# A minibinder against a Leviviricetes coat protein

The binder covered a stretch of β-strands and their adjoining loops on a Leviviricetes coat protein, a surface where small hydrophobic side chains lay among charged and polar ones. It met this surface with a helix, its third strand and nearby loops. The structures and effects on binding described here came from prediction rather than measurement, and are best taken as plausible guesses.

Target sequence: MSLADPAVLDFNGTPKSLIRVRQDNYSSEYVKVETNQEFRLNVRNTSYQDKKRGGRVVNRHNIELIQTIYPIAPALTNTVRKVYVVLENDQGDTLADPVITGTALLNFLSGSSGANLTKTLNYES

Starting binder, the initial lead: GLELEFNFNASTGKLRMRLRDEKGNILASAEFEPLKDESPEQQAEGMARLVSAFLEVAKEIIEAMAQ

Co-folded model of the target and the binder:
């Protein structure tokens, strides 16, 4: 089971369809090629043992969006915008509950047209 | 004129495709890197999808410049 293919992300009312180009058991990569830029969505699922809690297994899920805008001469380097979310859940926990926690944070960040994202970019805390 | 670049690294299986203008600006770019845990058929499908997506954008750019 995987995320939708294409993965459709909405950029201020413009949907962009990122097609899946790589997948293994625990990861995938989706791409949208455009004039002067590209978007990549990377999904990675791993786990580790938390020594502070007796070696409890924690599942780690990283979903990362990277926008790369190519330079126009005389500029020499890319402009890069990278945003990622990491959700960690203890193995054996009821998945609906970590989803509630994750949704609360994501709604706080995206609400009111991204006001809290804008505040964060302006070093407000 | 425009420059269409295809670079394949036989050691890694990576394919990079780029369209550049006369000043060297990258008008479009796509890079494919196979995963070793994918079957050859899956790798070929992923590559074909990315190549098709790149060529579609390159065609649009070329057509726009012809107008």
């Amino acid at each position: 089971m995987s995320l939708a293919d294409p993965a459709v992300l909405d950029f201020n009312g413009t949907p962009k369809s990122l097609i899946r180009v790589r997948q293994d058991n625990y990861s995938s990569e989706y791409v949208k090629v455009e004039t002067n830029q590209e978007f990549r969505l990377n999904v990675r699922n791993t786990s580790y043992q938390d020594k502070k809690r007796g070696g409890r297994v924690v599942n780690r899920h990283n979903i990362e969006l990277i926008q790369t805008i190519y330079p126009i001469a005389p500029a020499l380097t890319n402009t890069v915008r990278k945003v990622y979310v990491v959700l960690e859940n203890d193995q054996g926990d009821t998945l609906a509950d970590p989803v509630i926690t994750g949704t609360a944070l994501l709604n706080f960040l995206s609400g009111s047209s991204g006001a809290n994202l804008t505040k964060t970019l302006n070093y407000e805390s | 004129g425009l420059e269409l670049e295809f670079n394949f690294n036989a050691s890694t299986g990576k394919l990079r495709m780029r369209l550049r203008d006369e000043k060297g600006n990258i008008l479009a770019s796509a890079e494919f890197e196979p995963l070793k845990d994918e079957s050859p058929e899956q790798q070929a499908e992923g590559m074909a999808r990315l190549v098709s997506a790149f060529l579609e954008v390159a065609k649009e750019i070329i057509e726009a410049m012809a107008q």

## The third strand and the near end of the helix

With proline in place of Glu31, on the binder's third strand, the mutant performed on a par with the starting design in silico. Both residues made a backbone hydrogen bond to target Arg40, and binder Ala30 gained a contact with target Val33. The glutamate side chain therefore seemed dispensable, but the mutation was not kept.

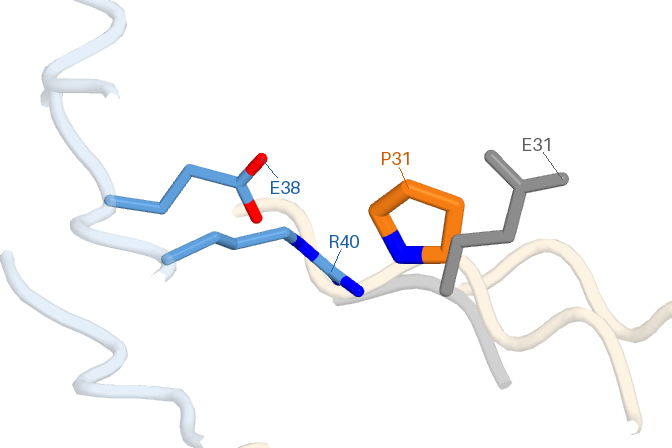
Proline in place of Glu31 near target Glu38 and Arg40, with the old side chain gray, the new one orange and target residues blue. Throughout, dashed lines are the polar contacts of just the one model drawn; the text follows the consensus of the predictions, so the two can differ.

Asparagine in place of Gln42, in the helix, outperformed the starting design in silico. Glutamine had made no lasting target contact, and the shorter amide only grazed target Gln23, which hardly explained the gain. This mutant became the current lead.

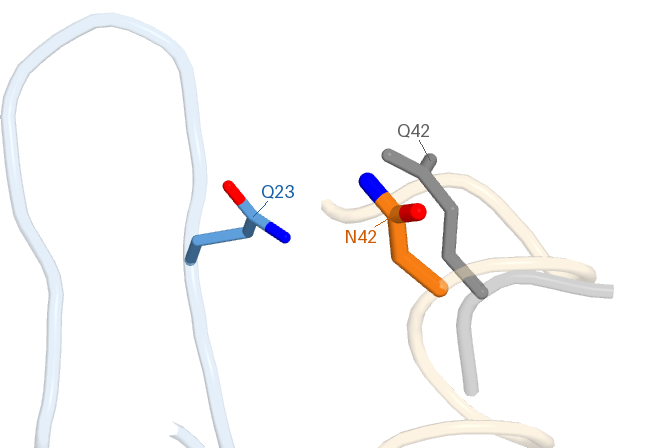
Asparagine in place of Gln42, beside target Gln23.

A mutant with glutamates in place of both Ile26 and Ala28 underperformed the current lead by a wide margin in silico. In the lead, the loop isoleucine rested against target Tyr70 and the strand alanine brushed target Glu34, whereas the mutant could not be placed reliably. Lost hydrophobic packing or repulsion from target Glu34 may have been responsible.

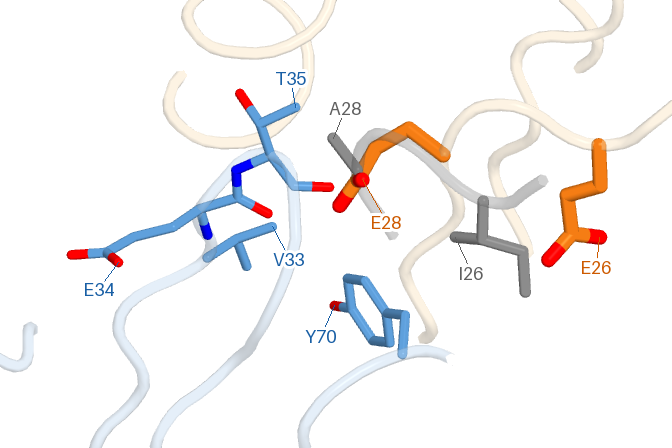
Glutamates in place of Ile26 and Ala28, with target Val33, Glu34, Thr35 and Tyr70.

## The helix face and the loop before it

Glutamine in place of Leu35, together with valine in place of Leu50, greatly underperformed in silico. The loop leucine had lain along target Arg22, Gln23 and Asp24, while the helix leucine covered target Val21 and Val31. No dependable binding mode emerged, perhaps because valine is shorter and less suited to a helix, although neither mutation was tested alone.

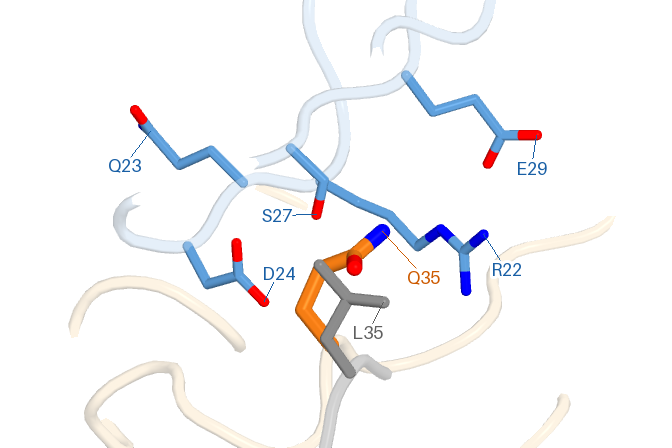
Glutamine in place of Leu35, overlaid on the earlier design's pose near target Arg22, Gln23 and Asp24.

Alanine in place of Val57, further along the helix, underperformed the current lead in silico. Valine had touched target Val33 and Glu34, but alanine reached only the former, and binder Arg49 also lost its contact with target Ile19. A lone methyl group probably filled this site too poorly.

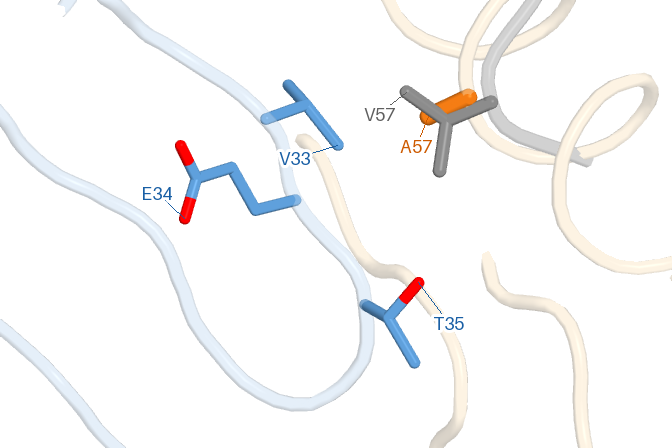
Alanine in place of Val57, facing target Val33, Glu34 and Thr35.

The next mutant combined tryptophan in place of Glu38, lysine in place of Arg49 and glutamate in place of Leu50, and it underperformed severely in silico. Binder Glu38 had leaned on target Arg22 and Gln23, hydrogen-bonding to the latter's backbone. Binder Arg49 had formed a salt bridge with target Asp5, touched target Ile19 and bonded to the backbone of target Arg20. The mutant's position on the target was uncertain. A charge facing the target's valines was one plausible cause, though any of the three mutations could have contributed.

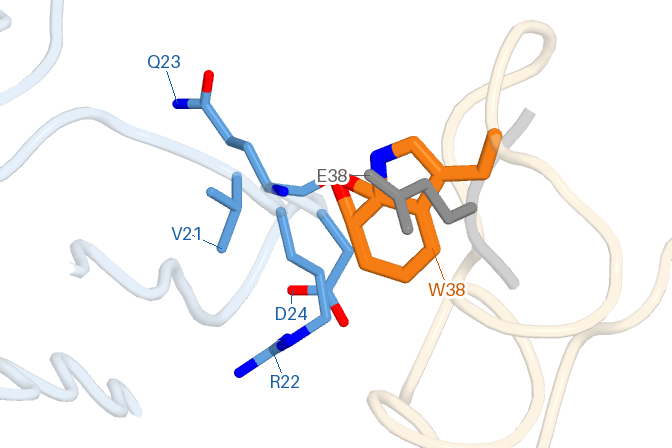
Tryptophan in place of Glu38, with target Val21 through Asp24.

With phenylalanine in place of Glu33, in the loop after the third strand, the binder underperformed in silico. The backbone hydrogen bond to target Arg22 survived, so the contacts did not account for the decline.

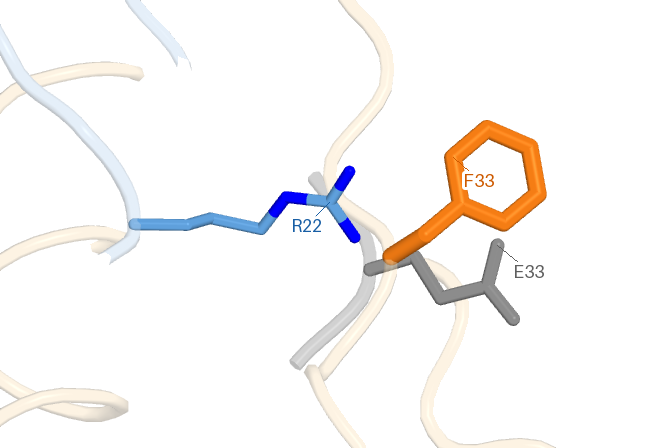
Phenylalanine in place of Glu33, next to target Arg22.

Tyrosine in place of Ser29, arginine in place of Glu33 and alanine in place of Val57 together underperformed heavily in silico. Tyrosine retained the serine's contact with target Tyr70. Arginine kept the backbone bond to target Arg22 and added a salt bridge to target Glu29, but sat near the like charges of target Arg22 and Arg40. Alanine again lost target Glu34, and binder Leu35 slipped off target Asp24. The alanine had already been harmful alone, while the share of the other two mutations remained unclear.

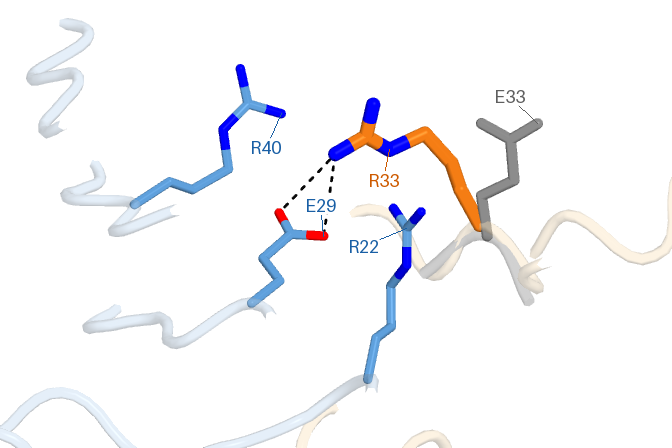
Arginine in place of Glu33, among target Arg22, Glu29 and Arg40.

## The target loops around Thr35 and Asp24

Valine in place of Ile61, toward the far end of the helix, roughly matched the current lead in silico and was not adopted. Either side chain sat against target Thr35, suggesting that the extra carbon mattered little.

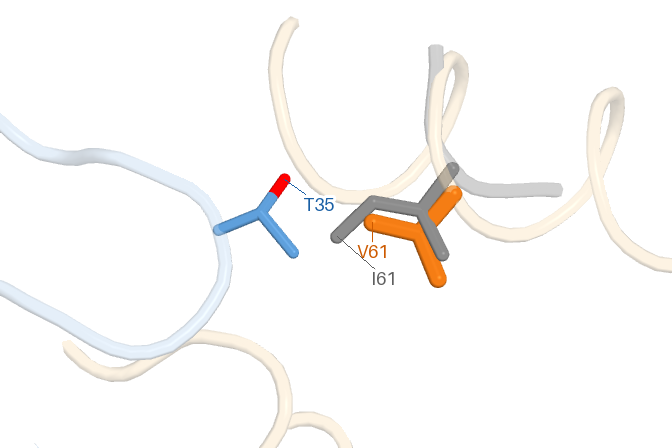
Valine in place of Ile61, against target Thr35.

Pairing glycine in place of Leu35 with histidine in place of Ile61 gave a mutant that outperformed the current lead in silico. Histidine kept the packing against target Thr35 and added a hydrogen bond to it. Glycine gave up the leucine's packing and only skimmed target Arg22 and Asp24, and binder Glu33 lost its bond to target Arg22. In exchange, the backbones of binder Lys36 and Asp37 bonded to target Asp24, with binder Asp37 also packing there. A more flexible loop may have settled differently, but the two mutations' effects could not be separated. Both were carried forward.

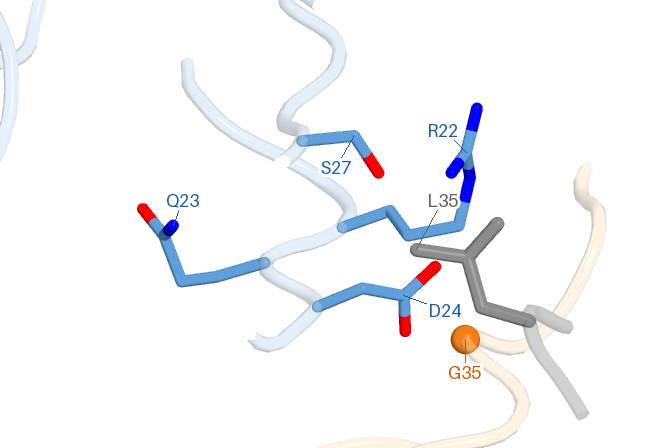
Glycine in place of Leu35, with target Arg22, Gln23, Asp24 and Ser27.

Tyrosines in place of both Gly35 and Arg49 underperformed the current lead by far in silico, and no trustworthy complex was predicted. Tyrosine could not reproduce the arginine's salt bridge to target Asp5, and a ring may have crowded the loop where glycine had lightly met target Arg22 and Asp24. Either could have mattered.

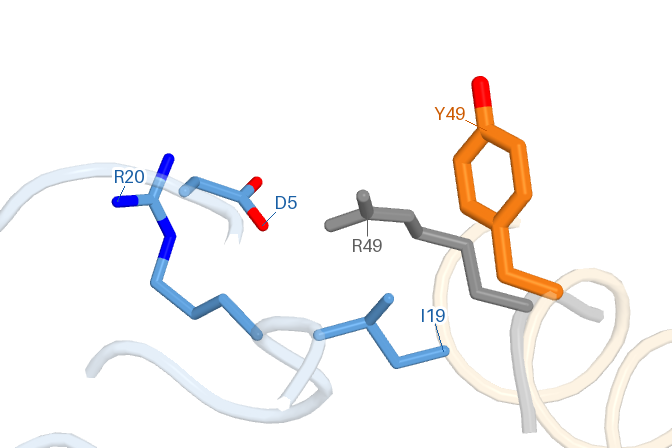
Tyrosine in place of Arg49, overlaid on the earlier design's pose near target Asp5, Ile19 and Arg20.

With isoleucine in place of Val57 and lysine in place of His61, the binder underperformed sharply in silico. Isoleucine added target Thr35 to the valine's contacts, and lysine still lay against that threonine, now bonding to its backbone. Elsewhere, binder Asp37 drew away from target Asp24, losing both packing and a like-charge encounter. These changes did not readily explain so large a drop.

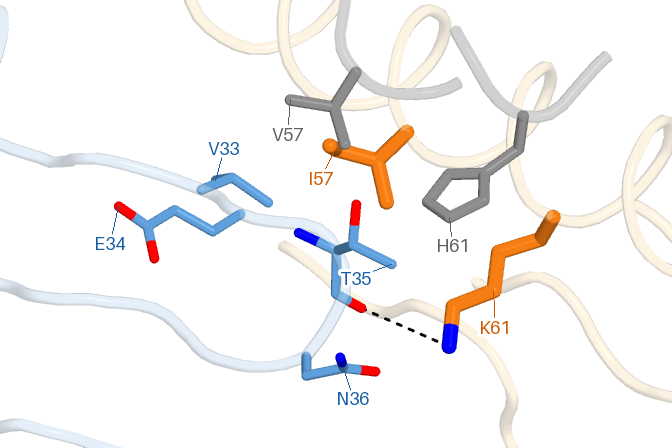
Isoleucine in place of Val57 and lysine in place of His61, with target Val33 through Asn36.

## The end of the third strand and the adjoining loop

A mutant carrying arginines in place of Phe32 and Glu33, plus isoleucine in place of His61, outperformed the current lead in silico. Where phenylalanine had scarcely reached target Val21, binder Arg32 hydrogen-bonded to its backbone. Binder Arg33, like the glutamate, only brushed target Arg22, and isoleucine met target Thr35 without the histidine's hydrogen bond. Binder Asn42 gained a bond to the backbone of target Gln23, while binder Asp37 lost its bond and packing with target Asp24, and binder Arg49 left target Ile19. The new bonds to the target backbone may have outweighed these losses, though no single mutation could be credited. All three entered the lead.

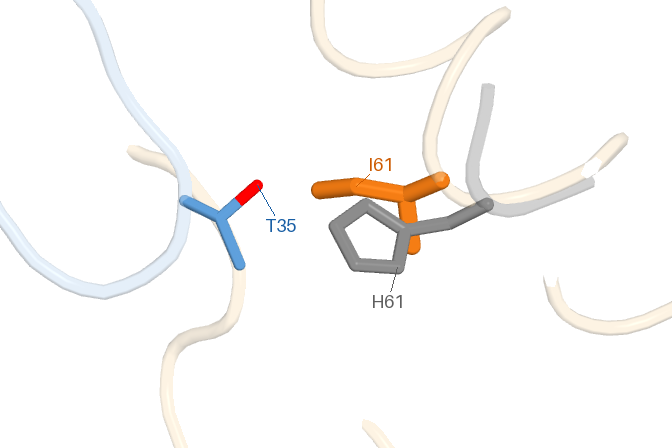
Isoleucine in place of His61, beside target Thr35.

Proline in place of Arg32, with glutamine in place of Glu38, underperformed drastically in silico. Proline had no stable target contact, so the bond to target Val21 disappeared. Glutamine kept the glutamate's contact with target Arg22 and its bond to target Gln23, trading packing on the latter for a backbone bond to target Asp24. Binder Asn42 lost its hydrogen bond. New packing of binder Arg33 on target Glu29 and binder Leu50 on target Val31 apparently did not compensate, and that arginine also approached the like-charged target Arg40. Proline may have distorted the strand as well.

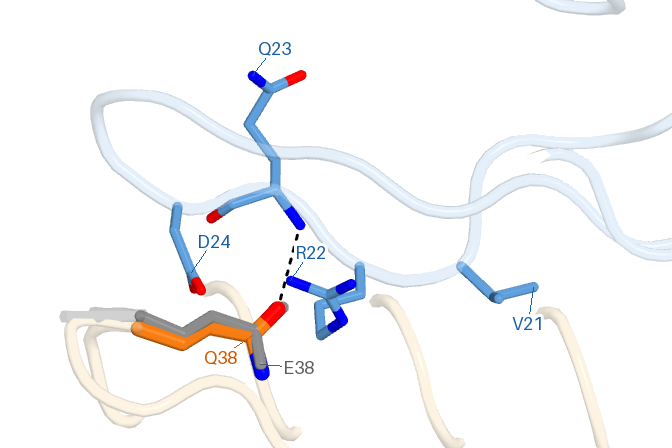
Glutamine in place of Glu38, with target Val21 through Asp24.

Tyrosine in place of Lys36, in the loop, underperformed the current lead in silico. A faint contact with target Asp24 became a backbone hydrogen bond, so the contacts alone did not explain the result. Losing a positive charge near that aspartate was a possible reason.

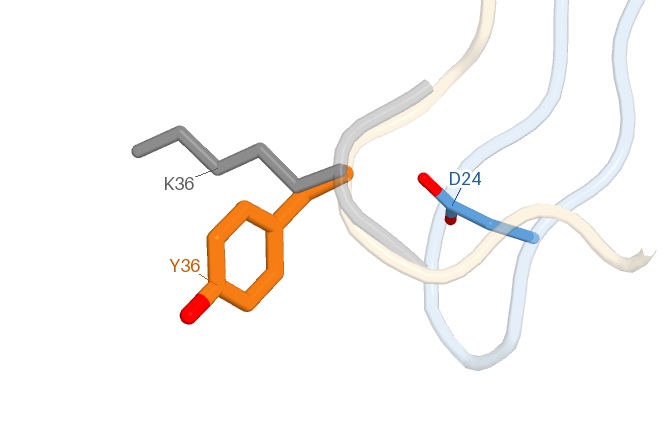
Tyrosine in place of Lys36, near target Asp24.

Combining glutamate in place of Ala28, alanine in place of Arg32 and arginine in place of Lys36 produced a mutant that greatly underperformed in silico. It found no convincing position on the target. The side chain that had bonded to target Val21 was gone, and an acid again replaced the alanine beside target Glu34. Both seemed likelier causes than the charge-preserving swap near target Asp24, although none was isolated.

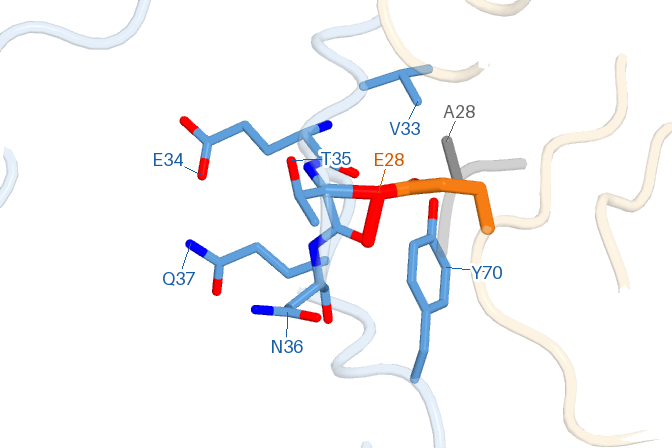
Glutamate in place of Ala28, with target Val33 through Gln37 and Tyr70.

## The interface as a whole

The best design carried arginines in place of Phe32 and Glu33, glycine in place of Leu35 and asparagine in place of Gln42, with binder Ile61 restored. It far outperformed the starting design in silico.

Final binder: GLELEFNFNASTGKLRMRLRDEKGNILASAERRPGKDESPENQAEGMARLVSAFLEVAKEIIEAMAQ

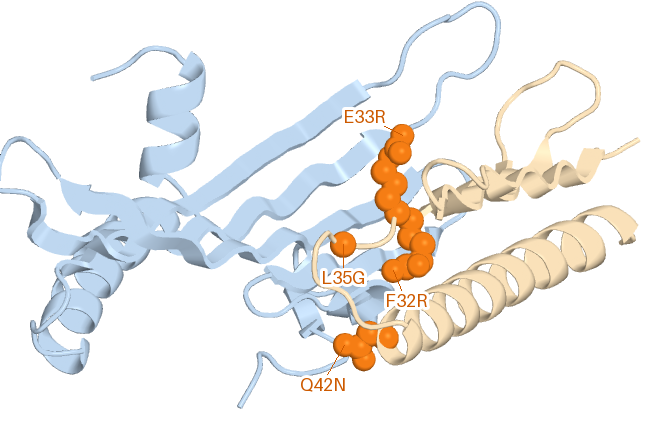
The final complex, with the target pale blue, the binder pale orange and side chains that differ from the start as orange spheres.

On the binder's helix, the predictions favored aliphatic side chains: Leu50 over target Val21, and Val57 against target Val33 and Glu34, where alanine appeared too small. Binder position 61, facing target Thr35, was more tolerant, accepting isoleucine, valine or, in combination, histidine. At one edge, binder Ile26 and Ser29 rested on target Tyr70, and binder Asn25 met target Ile72 and Ala73. The backbones of binder Leu27 and Glu31 bonded to target Asn36 and Arg40, respectively.

The predictions also favored polar side chains able to reach the target's exposed backbone. Binder Arg49 bonded to target Arg20 while pairing with target Asp5, binder Arg32 bonded to target Val21, and binder Glu38 and Asn42 bonded to target Gln23. In the binder's loop, the preferred design had glycine at 35 and lysine at 36, and aromatic residues at 33 or 36 were each disfavored. Acids at binder positions 26, 28 or 50, and replacement of binder Arg32, Arg49 or Leu50, all accompanied large predicted losses and seemed best avoided, though these were seen only alongside other mutations.